Fitting an antibody Fv to a HicA family toxin

This site asks a binder to deal with charge and grease side by side. Its strands mix basic, acidic and aliphatic side chains, flanked by a helix and a hydrophobic loop, so covering the nonpolar parts risks burying a charge without a partner. The target is a type II toxin-antitoxin system HicA family toxin from a Verrucomicrobiota bacterium, or possibly one domain of it.

Target sequence: MRTLPEISGNALVTCLCRHWDYHLIKQIGHHVRLETVNPRFQRLTIPVREKVTVELLMLILKSVAAHKRVEINQLLETL

Starting Fv: VH: EVQLQESGPSLVKPSQTLSLTCSVTGDSVTNNYWNWIRKFPGNKLEYMGYIDPLGDTSYNPSLESRISITRDTSKNQYYLQLNSVTTEDTATYFCARSILLRYLDYWGQGTTLTVSS VL: QAVVTQESALTTSPGETVTLTCRSSTGAFSIFYTANWVQEKPDHLFTGLIGGTTNRIPGVPARFSGSLIGDKAALTITGAQTEDEAIYFCALSYNGVFVFGGGTKLTVL

Predicted complex (target, then binder):
């Protein structure tokens, strides 16, 4: 597995919305709520303050990869 | 096919609480977003709020002190409660489904409420 | 609070192409903040037409399309029909709520 990139929360949100069929629902303080219905309903809450920590980024990517039934490397290629 | 039907009183007195029911067939109230919208005399629409798939609610800030949206998953219904009504709450009330707050695809036929002494 | 502005009325003829517009006080529409179009026919018959600014809801006739024109959202009816006489509302999806415009009354003569 290659090294995780440094990425802001906003950049992660943009990637997920543009490439992975997530939709911005609302911002709640320093977090953004994203949702998808493909393949089924999933809700994510992503901090948008600054760069996402490596630990949090991996948790989000694992959750998305499992839900979308793709490999994490496929997600990394779109960041 | 998804169908929504509003029910409730047609007349309520000022200061009382309005309570409306939306009965849903063709989808579960635990899927998607379930909205309340009202149309005033003069053809103006006001979005009131929703209950989402997880049971969380969001309300138009202008109504937040008076509004409550709830659901009963066993009856496949969701509800509007609006407290302390005035004549300015006279409107036709609609329930509507939305997918991800993007697609207001199915609407009920509306129920007209008059607030009068 | 966001304000959504639409033409109050437009007139067209059968077979003509007509475009309704929608402007938001929040600025340009985006993939995050979208315009949605609904049609109201007599007896409070509301039907969704467009969601996510450009996406036609399944079952909606192909003559209806959604687009962006500059900073406005647009609903275009290509080849208007007499049954398209209705009130058309634009709804902004913004921060966990919808905000409706005042509606455009379309007359087809």
């Amino acid at each position: 597995m290659r090294t995780l990139p440094e990425i802001s929360g906003n950049a992660l949100v943009t990637c997920l919305c543009r490439h992975w069929d997530y939709h911005l629902i609302k911002q709640i303080g320093h977090h953004v709520r994203l949702e998808t219905v493909n393949p089924r309903f999933q809700r994510l809450t992503i901090p948008v303050r600054e760069k996402v920590t490596v630990e949090l980024l991996m948790l989000i990517l694992k959750s998305v990869a499992a839900h979308k039934r793709v490999e994490i490397n496929q997600l990394l290629e779109t960041l | 096919e998804v169908q929504l039907q509003e029910s409730g009183p047609s007349l309520v007195k000022p200061s009382q609480t309005l309570s409306l029911t939306c009965s849903v067939t063709g989808d579960s109230v635990t899927n998607n977003y379930w909205n309340w919208i009202r149309k005033f005399p003069g053809n103006k629409l006001e979005y009131m709020g929703y209950i989402d798939p997880l049971g969380d609610t969001s309300y138009n800030p202008s109504l937040e002190s008076r509004i409550s949206i709830t659901r009963d998953t066993s009856k496949n219904q969701y509800y509007l409660q609006l407290n302390s009504v005035t004549t300015e709450d006279t409107a036709t009330y609609f329930c509507a489904r939305s997918i991800l707050l993007r697609y207001l695809d199915y609407w009920g036929q509306g129920t007209t409420l008059t607030v009068s002494s | 609070q966001a304000v959504v502005t639409q033409e109050s009325a437009l007139t067209t003829s059968p077979g003509e192409t007509v475009t309704l517009t929608c402007r938001s006080s929040t600025g340009a529409f985006s993939i995050f903040y979208t315009a949605n179009w609904v049609q109201e026919k007599p007896d409070h018959l509301f039907t969704g037409l467009i969601g996510g600014t450009t996406n036609r809801i399944p079952g909606v006739p192909a003559r209806f399309s959604g687009s962006l024109i500059g900073d406005k959202a647009a609903l275009t009816i290509t080849g208007a029909q007499t049954e398209d006489e209705a009130i058309y509302f634009c709804a902004l999806s913004y921060n966990g709520v919808f905000v409706f415009g005042g509606g455009t009354k379309l007359t087809v003569l």

All structures here are computed, and each effect comes from a model's assessment of the interface rather than from measurement. Numbering runs sequentially along each chain. Binder residues are marked VH or VL, and unmarked residues are the target's.

At the start, VH D52 and D56 in CDR-H2 pair with R43, and VH D52 also with R33, while VH P53 and L54 lie against F41. VH Y33 hydrogen-bonds to E35, and VH L100 in CDR-H3 covers H23, E35 and V37. VL I31 and F32 in CDR-L1 meet the helix, and VL N95 and G96 in CDR-L3 hydrogen-bond to the backbone of Q27 and I25, respectively. Each variant is compared with the parent sequence, the best design so far, and its edits are dropped unless stated otherwise.

1. It would seem that D to G at VH position 56, with Y to F at VL position 33, leaves predicted affinity about where it was. The glycine gives up a salt bridge to R43, and the phenylalanine loses a marginal touch on L24. That bridge may be dispensable because VH D52 also serves R43. The parent sequence stays.

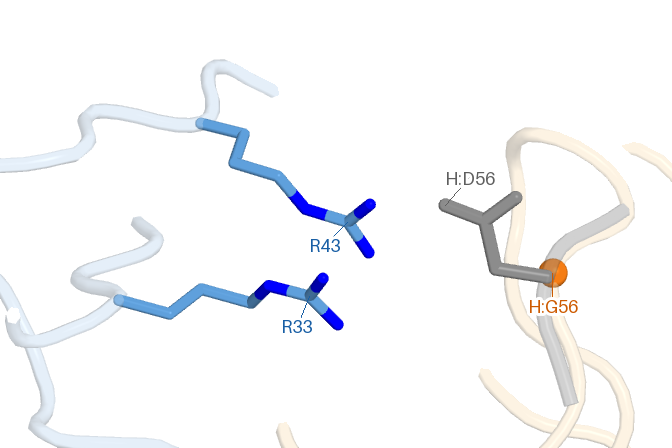
D to G at VH position 56 near R33 and R43, with the old side chain gray, the new one orange and target residues blue. Throughout, dashed lines are the polar contacts of just the one model drawn; the text follows the consensus of the predictions, so the two can differ.

2. Adding L to R at VH position 54 and N to R at VL position 95 should make binding weaker in the model. The VH leucine rests on F41 and R43, whereas arginine leaves F41 and brings positive charge close to R43. The VL arginine loses the hydrogen bond to the Q27 backbone and only grazes K26. Either change could be costly on so basic a surface.

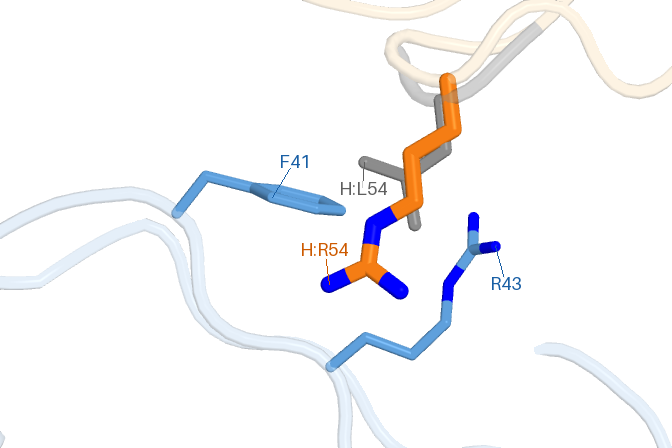
L to R at VH position 54, with F41 and R43.

3. The variant with N to R at VH position 31 and T to V at VL position 34 is a better predicted binder than the parent sequence. Neither CDR1 position makes steady contact before or after, and VL I31 and F32 actually lose their packing with R18 and C17, respectively. The contacts do not explain the gain. Both edits are carried forward.

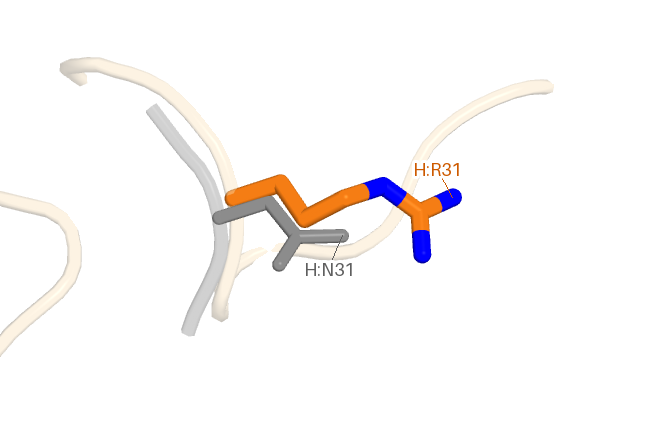
N to R at VH position 31, with no target residue near enough to draw.

4. What P to W at VH position 53 and F to Y at VL position 32 do to predicted binding is weaken it greatly. In the parent sequence, the proline sits against F41 and the phenylalanine against L24 and K26. The model cannot place the variant reliably, so its contacts are unknown. Replacing a small, rigid ring with an indole could disturb CDR-H2, though the added VL hydroxyl may matter too.

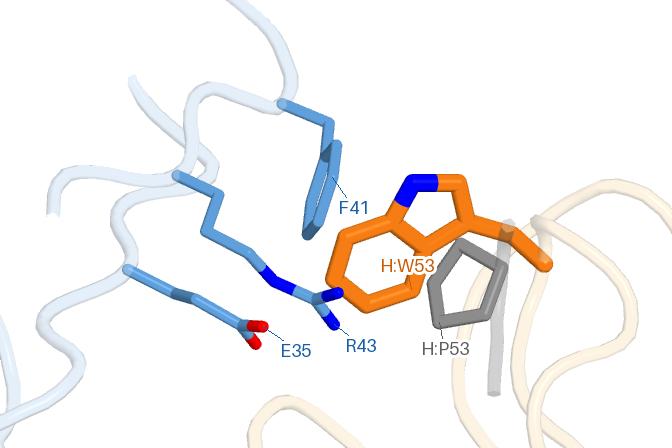
P to W at VH position 53, laid onto the earlier design's pose, with E35, F41 and R43.

5. For Y to V at VH position 33 with G to W at VL position 96, the computed effect is strongly unfavorable. No dependable arrangement emerges. Valine cannot supply the tyrosine's hydrogen bond to E35. The glycine bonds backbone to backbone with I25, a close approach that probably leaves little room for tryptophan.

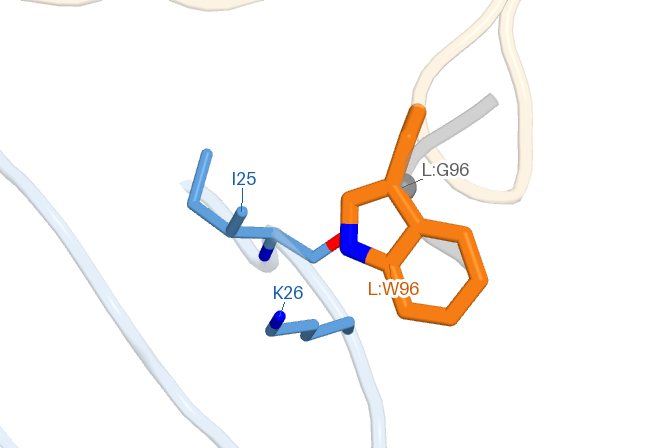
G to W at VL position 96, with I25 and K26.

6. It would seem that L to R at VH position 54, now with I to R at VL position 31, leaves predicted affinity far lower. The binding geometry is uncertain. The edits replace a leucine lying on F41 and R43 and an isoleucine brushing C17 and L24, so both plausibly put charge where a nonpolar group suits better.

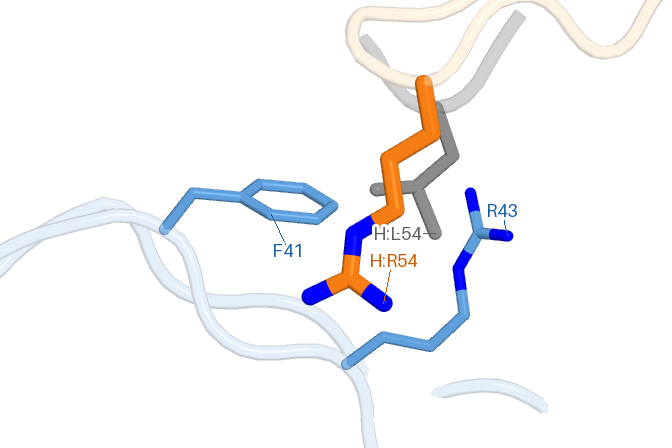
L to R at VH position 54, laid onto the earlier design's pose, with F41 and R43.

7. Adding L to W at VH position 54 and L to T at VH position 100 should make modelled binding much weaker. Tryptophan keeps the contacts with F41 and R43, but the shorter, more polar threonine only skims the patch of H23, E35, T36 and V37 that leucine fills. That loss is the likelier cause, and new polar contacts to R33 and R43 elsewhere do not compensate.

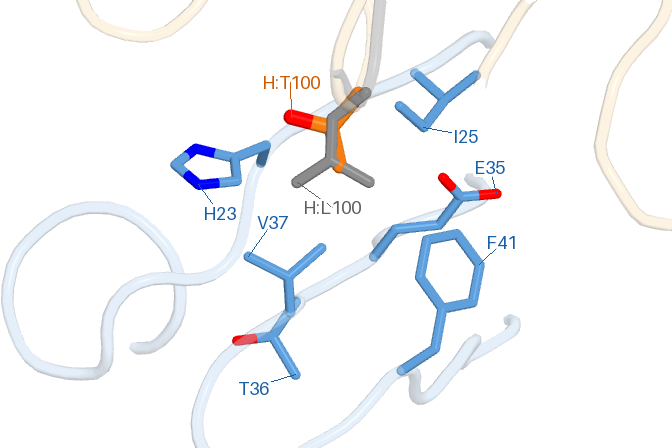
L to T at VH position 100, with H23, I25, E35, T36, V37 and F41.

8. The variant with L to M at VH position 100 and N to G at VL position 95 is a far worse predicted binder than the parent sequence. Methionine meets the same residues as leucine, while glycine loses the bond to the Q27 backbone and scarcely reaches K26. The missing bond is the visible damage, although a flexible methionine may also fit less snugly.

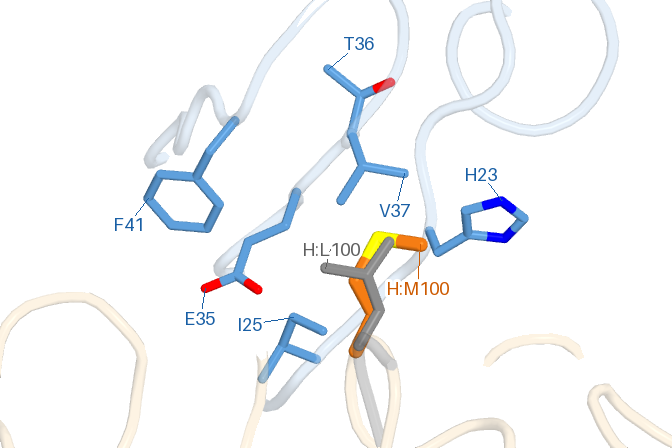
L to M at VH position 100, with H23, I25, E35, T36, V37 and F41.

9. What Y to F at VH position 50 and I to Y at VL position 31 do to computed binding is weaken it. Removing the VH hydroxyl ends a faint contact with K26. The VL tyrosine settles on L24, where isoleucine only brushes C17 and L24. These small shifts do not clearly explain the decline.

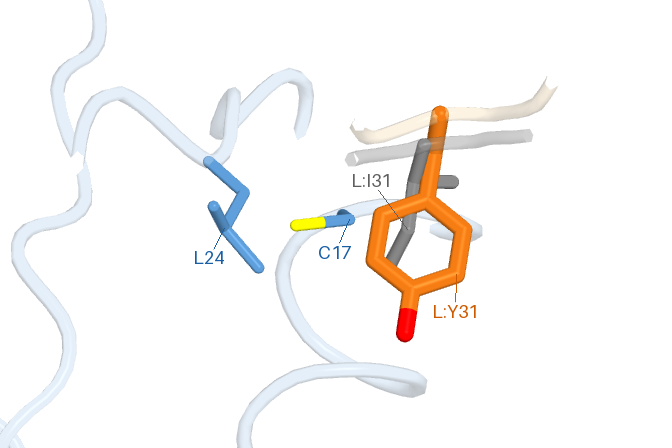
I to Y at VL position 31, with C17 and L24.

10. For S to D at VH position 58 with Y to I at VH position 103, the predicted effect is favorable. The CDR-H2 serine hardly reaches K26, but aspartate forms a salt bridge with it. Neither residue at VH position 103 contacts the target steadily. Elsewhere, VL I31 gains R18 and VL F32 gains V13, while VH D52 comes near the like charge of E35. The new bridge is an attractive explanation, though it is not tested alone. Both edits are kept.

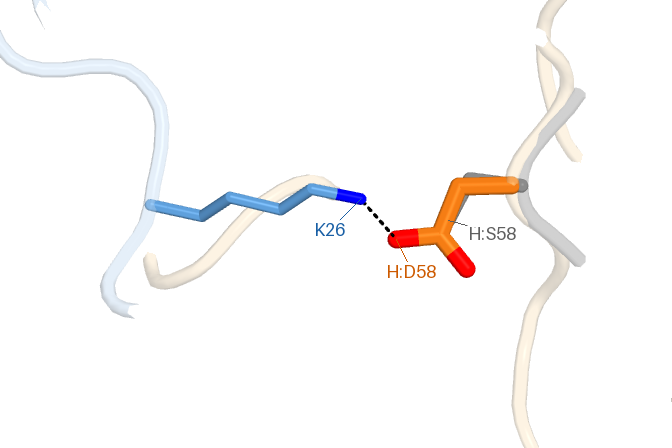
S to D at VH position 58, with K26.

11. It would seem that D to E at VH position 58, with I to P at VL position 31, leaves computed affinity lower. Glutamate preserves the bridge to K26. Proline contacts L24 instead of R18, and neighboring VL F32 slips from V13 and C17 toward K26. This suggests that CDR-L1 is losing its hold on the helix.

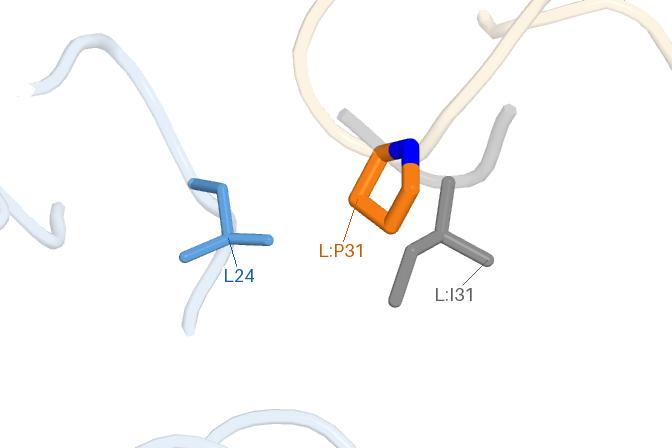
I to P at VL position 31, the old binder laid onto the new pose, with L24.

12. Adding Y to R at VH position 33 and G to D at VL position 96 should make predicted binding much weaker. Arginine trades the hydrogen bond to E35 for a salt bridge, but lies close to R43. Aspartate pairs with K26 and R33, but the backbone bond to I25 disappears. Hydrophobic contacts with F41 and V13 go too, so the new charge pairs apparently come at the expense of fit.

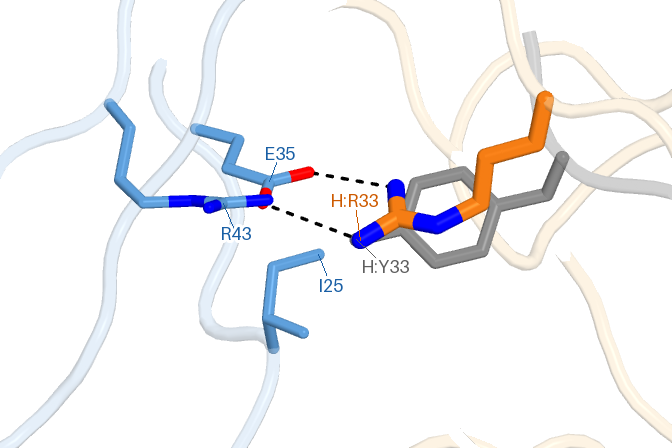
Y to R at VH position 33, with I25, E35 and R43.

13. The variant with L to M at VH position 100 and G to I at VL position 96 is expected to bind far worse than the parent sequence. Its placement is unreliable. The leucine it replaces now reaches F41 as well, and a branched side chain could obstruct the glycine's approach to I25. Methionine has appeared in two poor variants, but never alone.

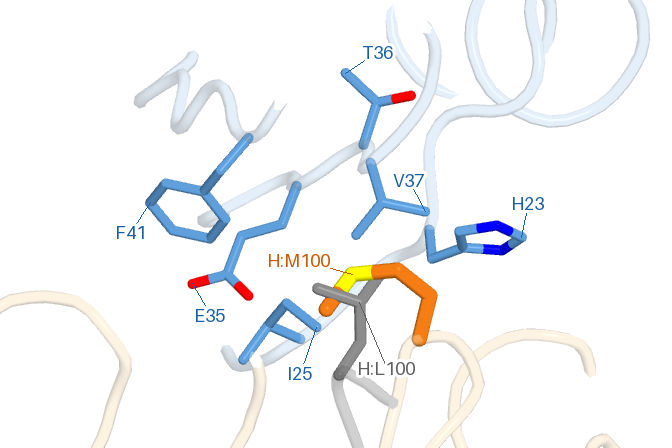
L to M at VH position 100, with H23, I25, E35, T36, V37 and F41.

14. What I to V at VH position 99 and L to R at VH position 100 do to modelled binding is weaken it sharply. Valine loses the isoleucine's contact with V37. Arginine lies against H23 and I25, abandoning E35, T36, V37 and F41. The binder shifts and VH R102 lets go of H23, suggesting that this aliphatic pair helps seat CDR-H3.

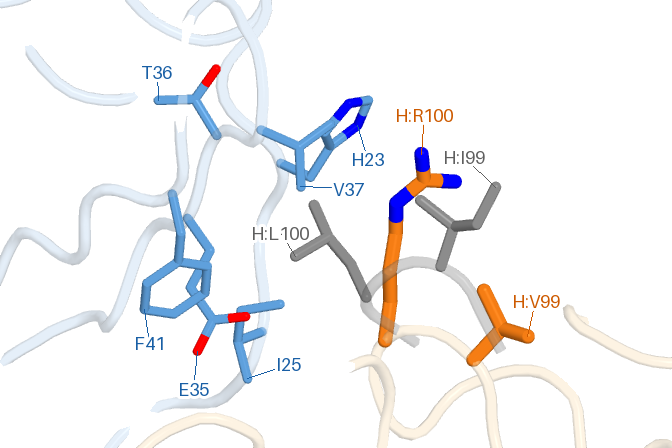
L to R at VH position 100 and I to V at VH position 99, with H23, I25, E35, T36, V37 and F41.

15. For D to W at VH position 52 with R to Y at VH position 102, the computed effect is strongly unfavorable. Tryptophan removes the like charge near E35, but also the bridge to R43. It takes over F41 and R43 from VH L54, apparently displacing it. Tyrosine still lies against H23 but lacks the arginine's hydrogen bond.

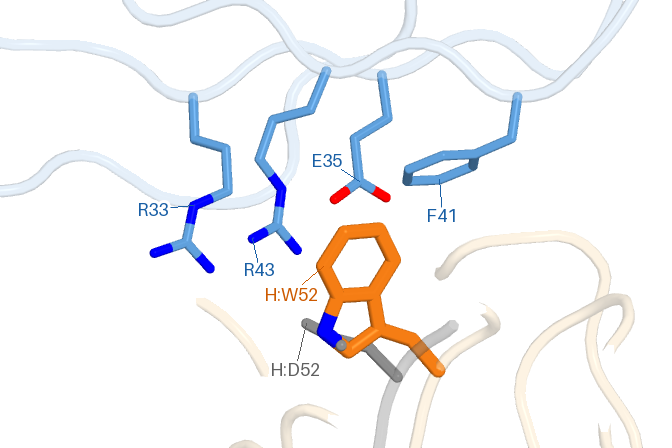
D to W at VH position 52, with R33, E35, F41 and R43.

16. It would seem that L to M at VH position 101, with V to Q at VL position 97, leaves predicted affinity higher. Leucine only grazes I25, whereas the longer, unbranched methionine nestles against it. The VL position has no steady contact either way. Better nonpolar packing is a plausible cause, though an indirect contribution from glutamine remains possible. Both edits are carried forward.

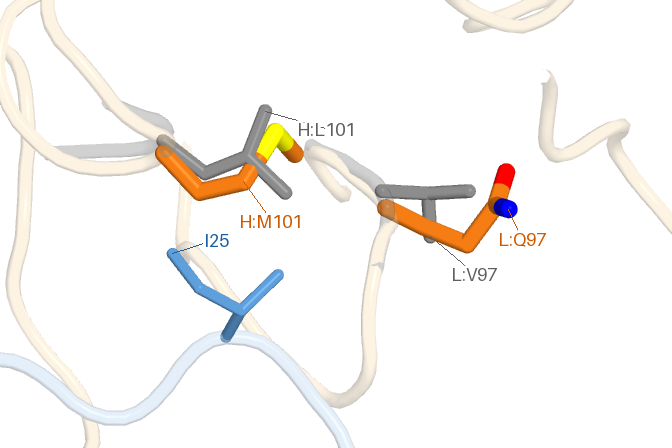
L to M at VH position 101 and V to Q at VL position 97, with I25.

17. Adding Y to W at VH position 50 and L to A at VH position 54 should make computed binding much weaker. Like tyrosine, tryptophan only skirts K26 and R33, and it loses a light touch on I25. Alanine is too short for F41 and hardly meets R43, which probably leaves the leucine's patch uncovered.

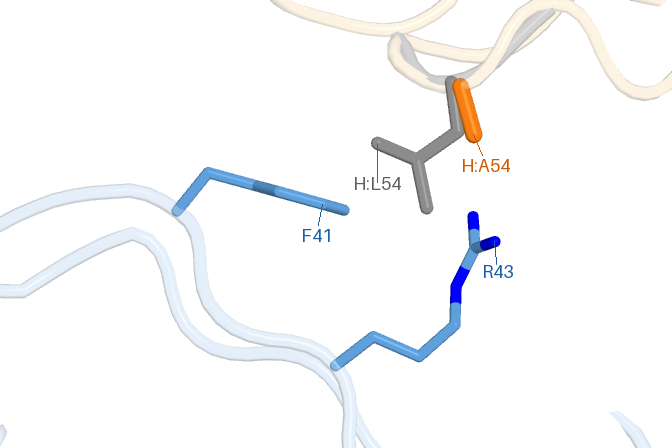
L to A at VH position 54, with F41 and R43.

18. The variant with L to W at VH position 100 and F to V at VL position 32 is a far worse predicted binder than the parent sequence. The model finds no convincing placement. Tryptophan may overfill the leucine's space between H23 and F41, while valine is probably too small to span V13, T14, C17 and L24 as phenylalanine does.

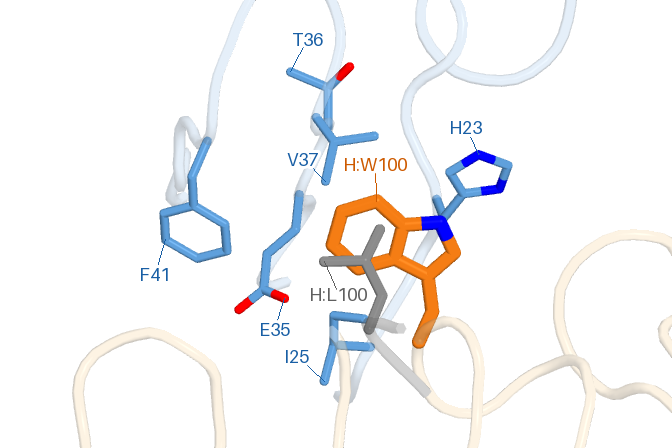
L to W at VH position 100, with H23, I25, E35, T36, V37 and F41.

The best design overall is variant 16, with a confidently modelled interface and far better predicted binding than the start. In VH it carries N to R at position 31, S to D at 58, L to M at 101 and Y to I at 103. In VL it carries T to V at position 34 and V to Q at 97.

Final Fv: VH: EVQLQESGPSLVKPSQTLSLTCSVTGDSVTRNYWNWIRKFPGNKLEYMGYIDPLGDTDYNPSLESRISITRDTSKNQYYLQLNSVTTEDTATYFCARSILMRILDYWGQGTTLTVSS VL: QAVVTQESALTTSPGETVTLTCRSSTGAFSIFYVANWVQEKPDHLFTGLIGGTTNRIPGVPARFSGSLIGDKAALTITGAQTEDEAIYFCALSYNGQFVFGGGTKLTVL

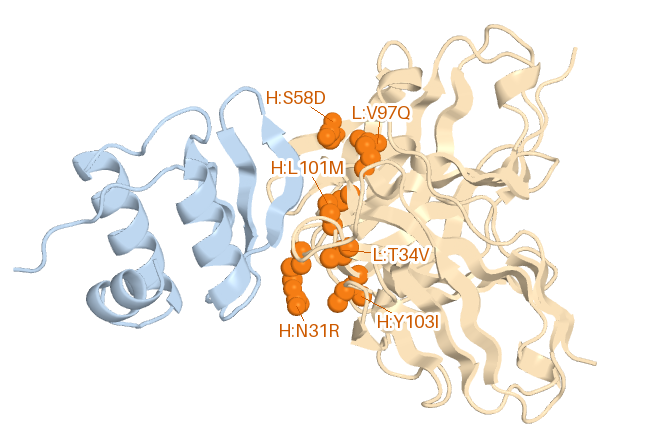
The final complex, with the target pale blue, the binder pale orange and side chains that differ from the start as orange spheres.

Because the edits come in pairs, preferences at single positions are inferences. The predictions favor well-fitted nonpolar side chains: leucine at VH 100 over H23, E35, T36, V37 and F41, isoleucine at VH 99 on V37, methionine at VH 101 on I25, and proline and leucine at VH 53 and 54 against F41. VL I31 and F32 cover the helix. Around these, they favor acids at VH 52 and 58 for R43 and K26, while the acid at VH 56 appears optional. Hydrogen bonds come from VH Y33 to E35, VH R102 to H23, and VL N95 and G96 to the strand backbone.

What the predictions discourage is positive charge beside R43, resizing or charging VH L100, shrinking VH L54, putting a side chain on VL G96, and gaining salt bridges at the cost of packing or backbone hydrogen bonds.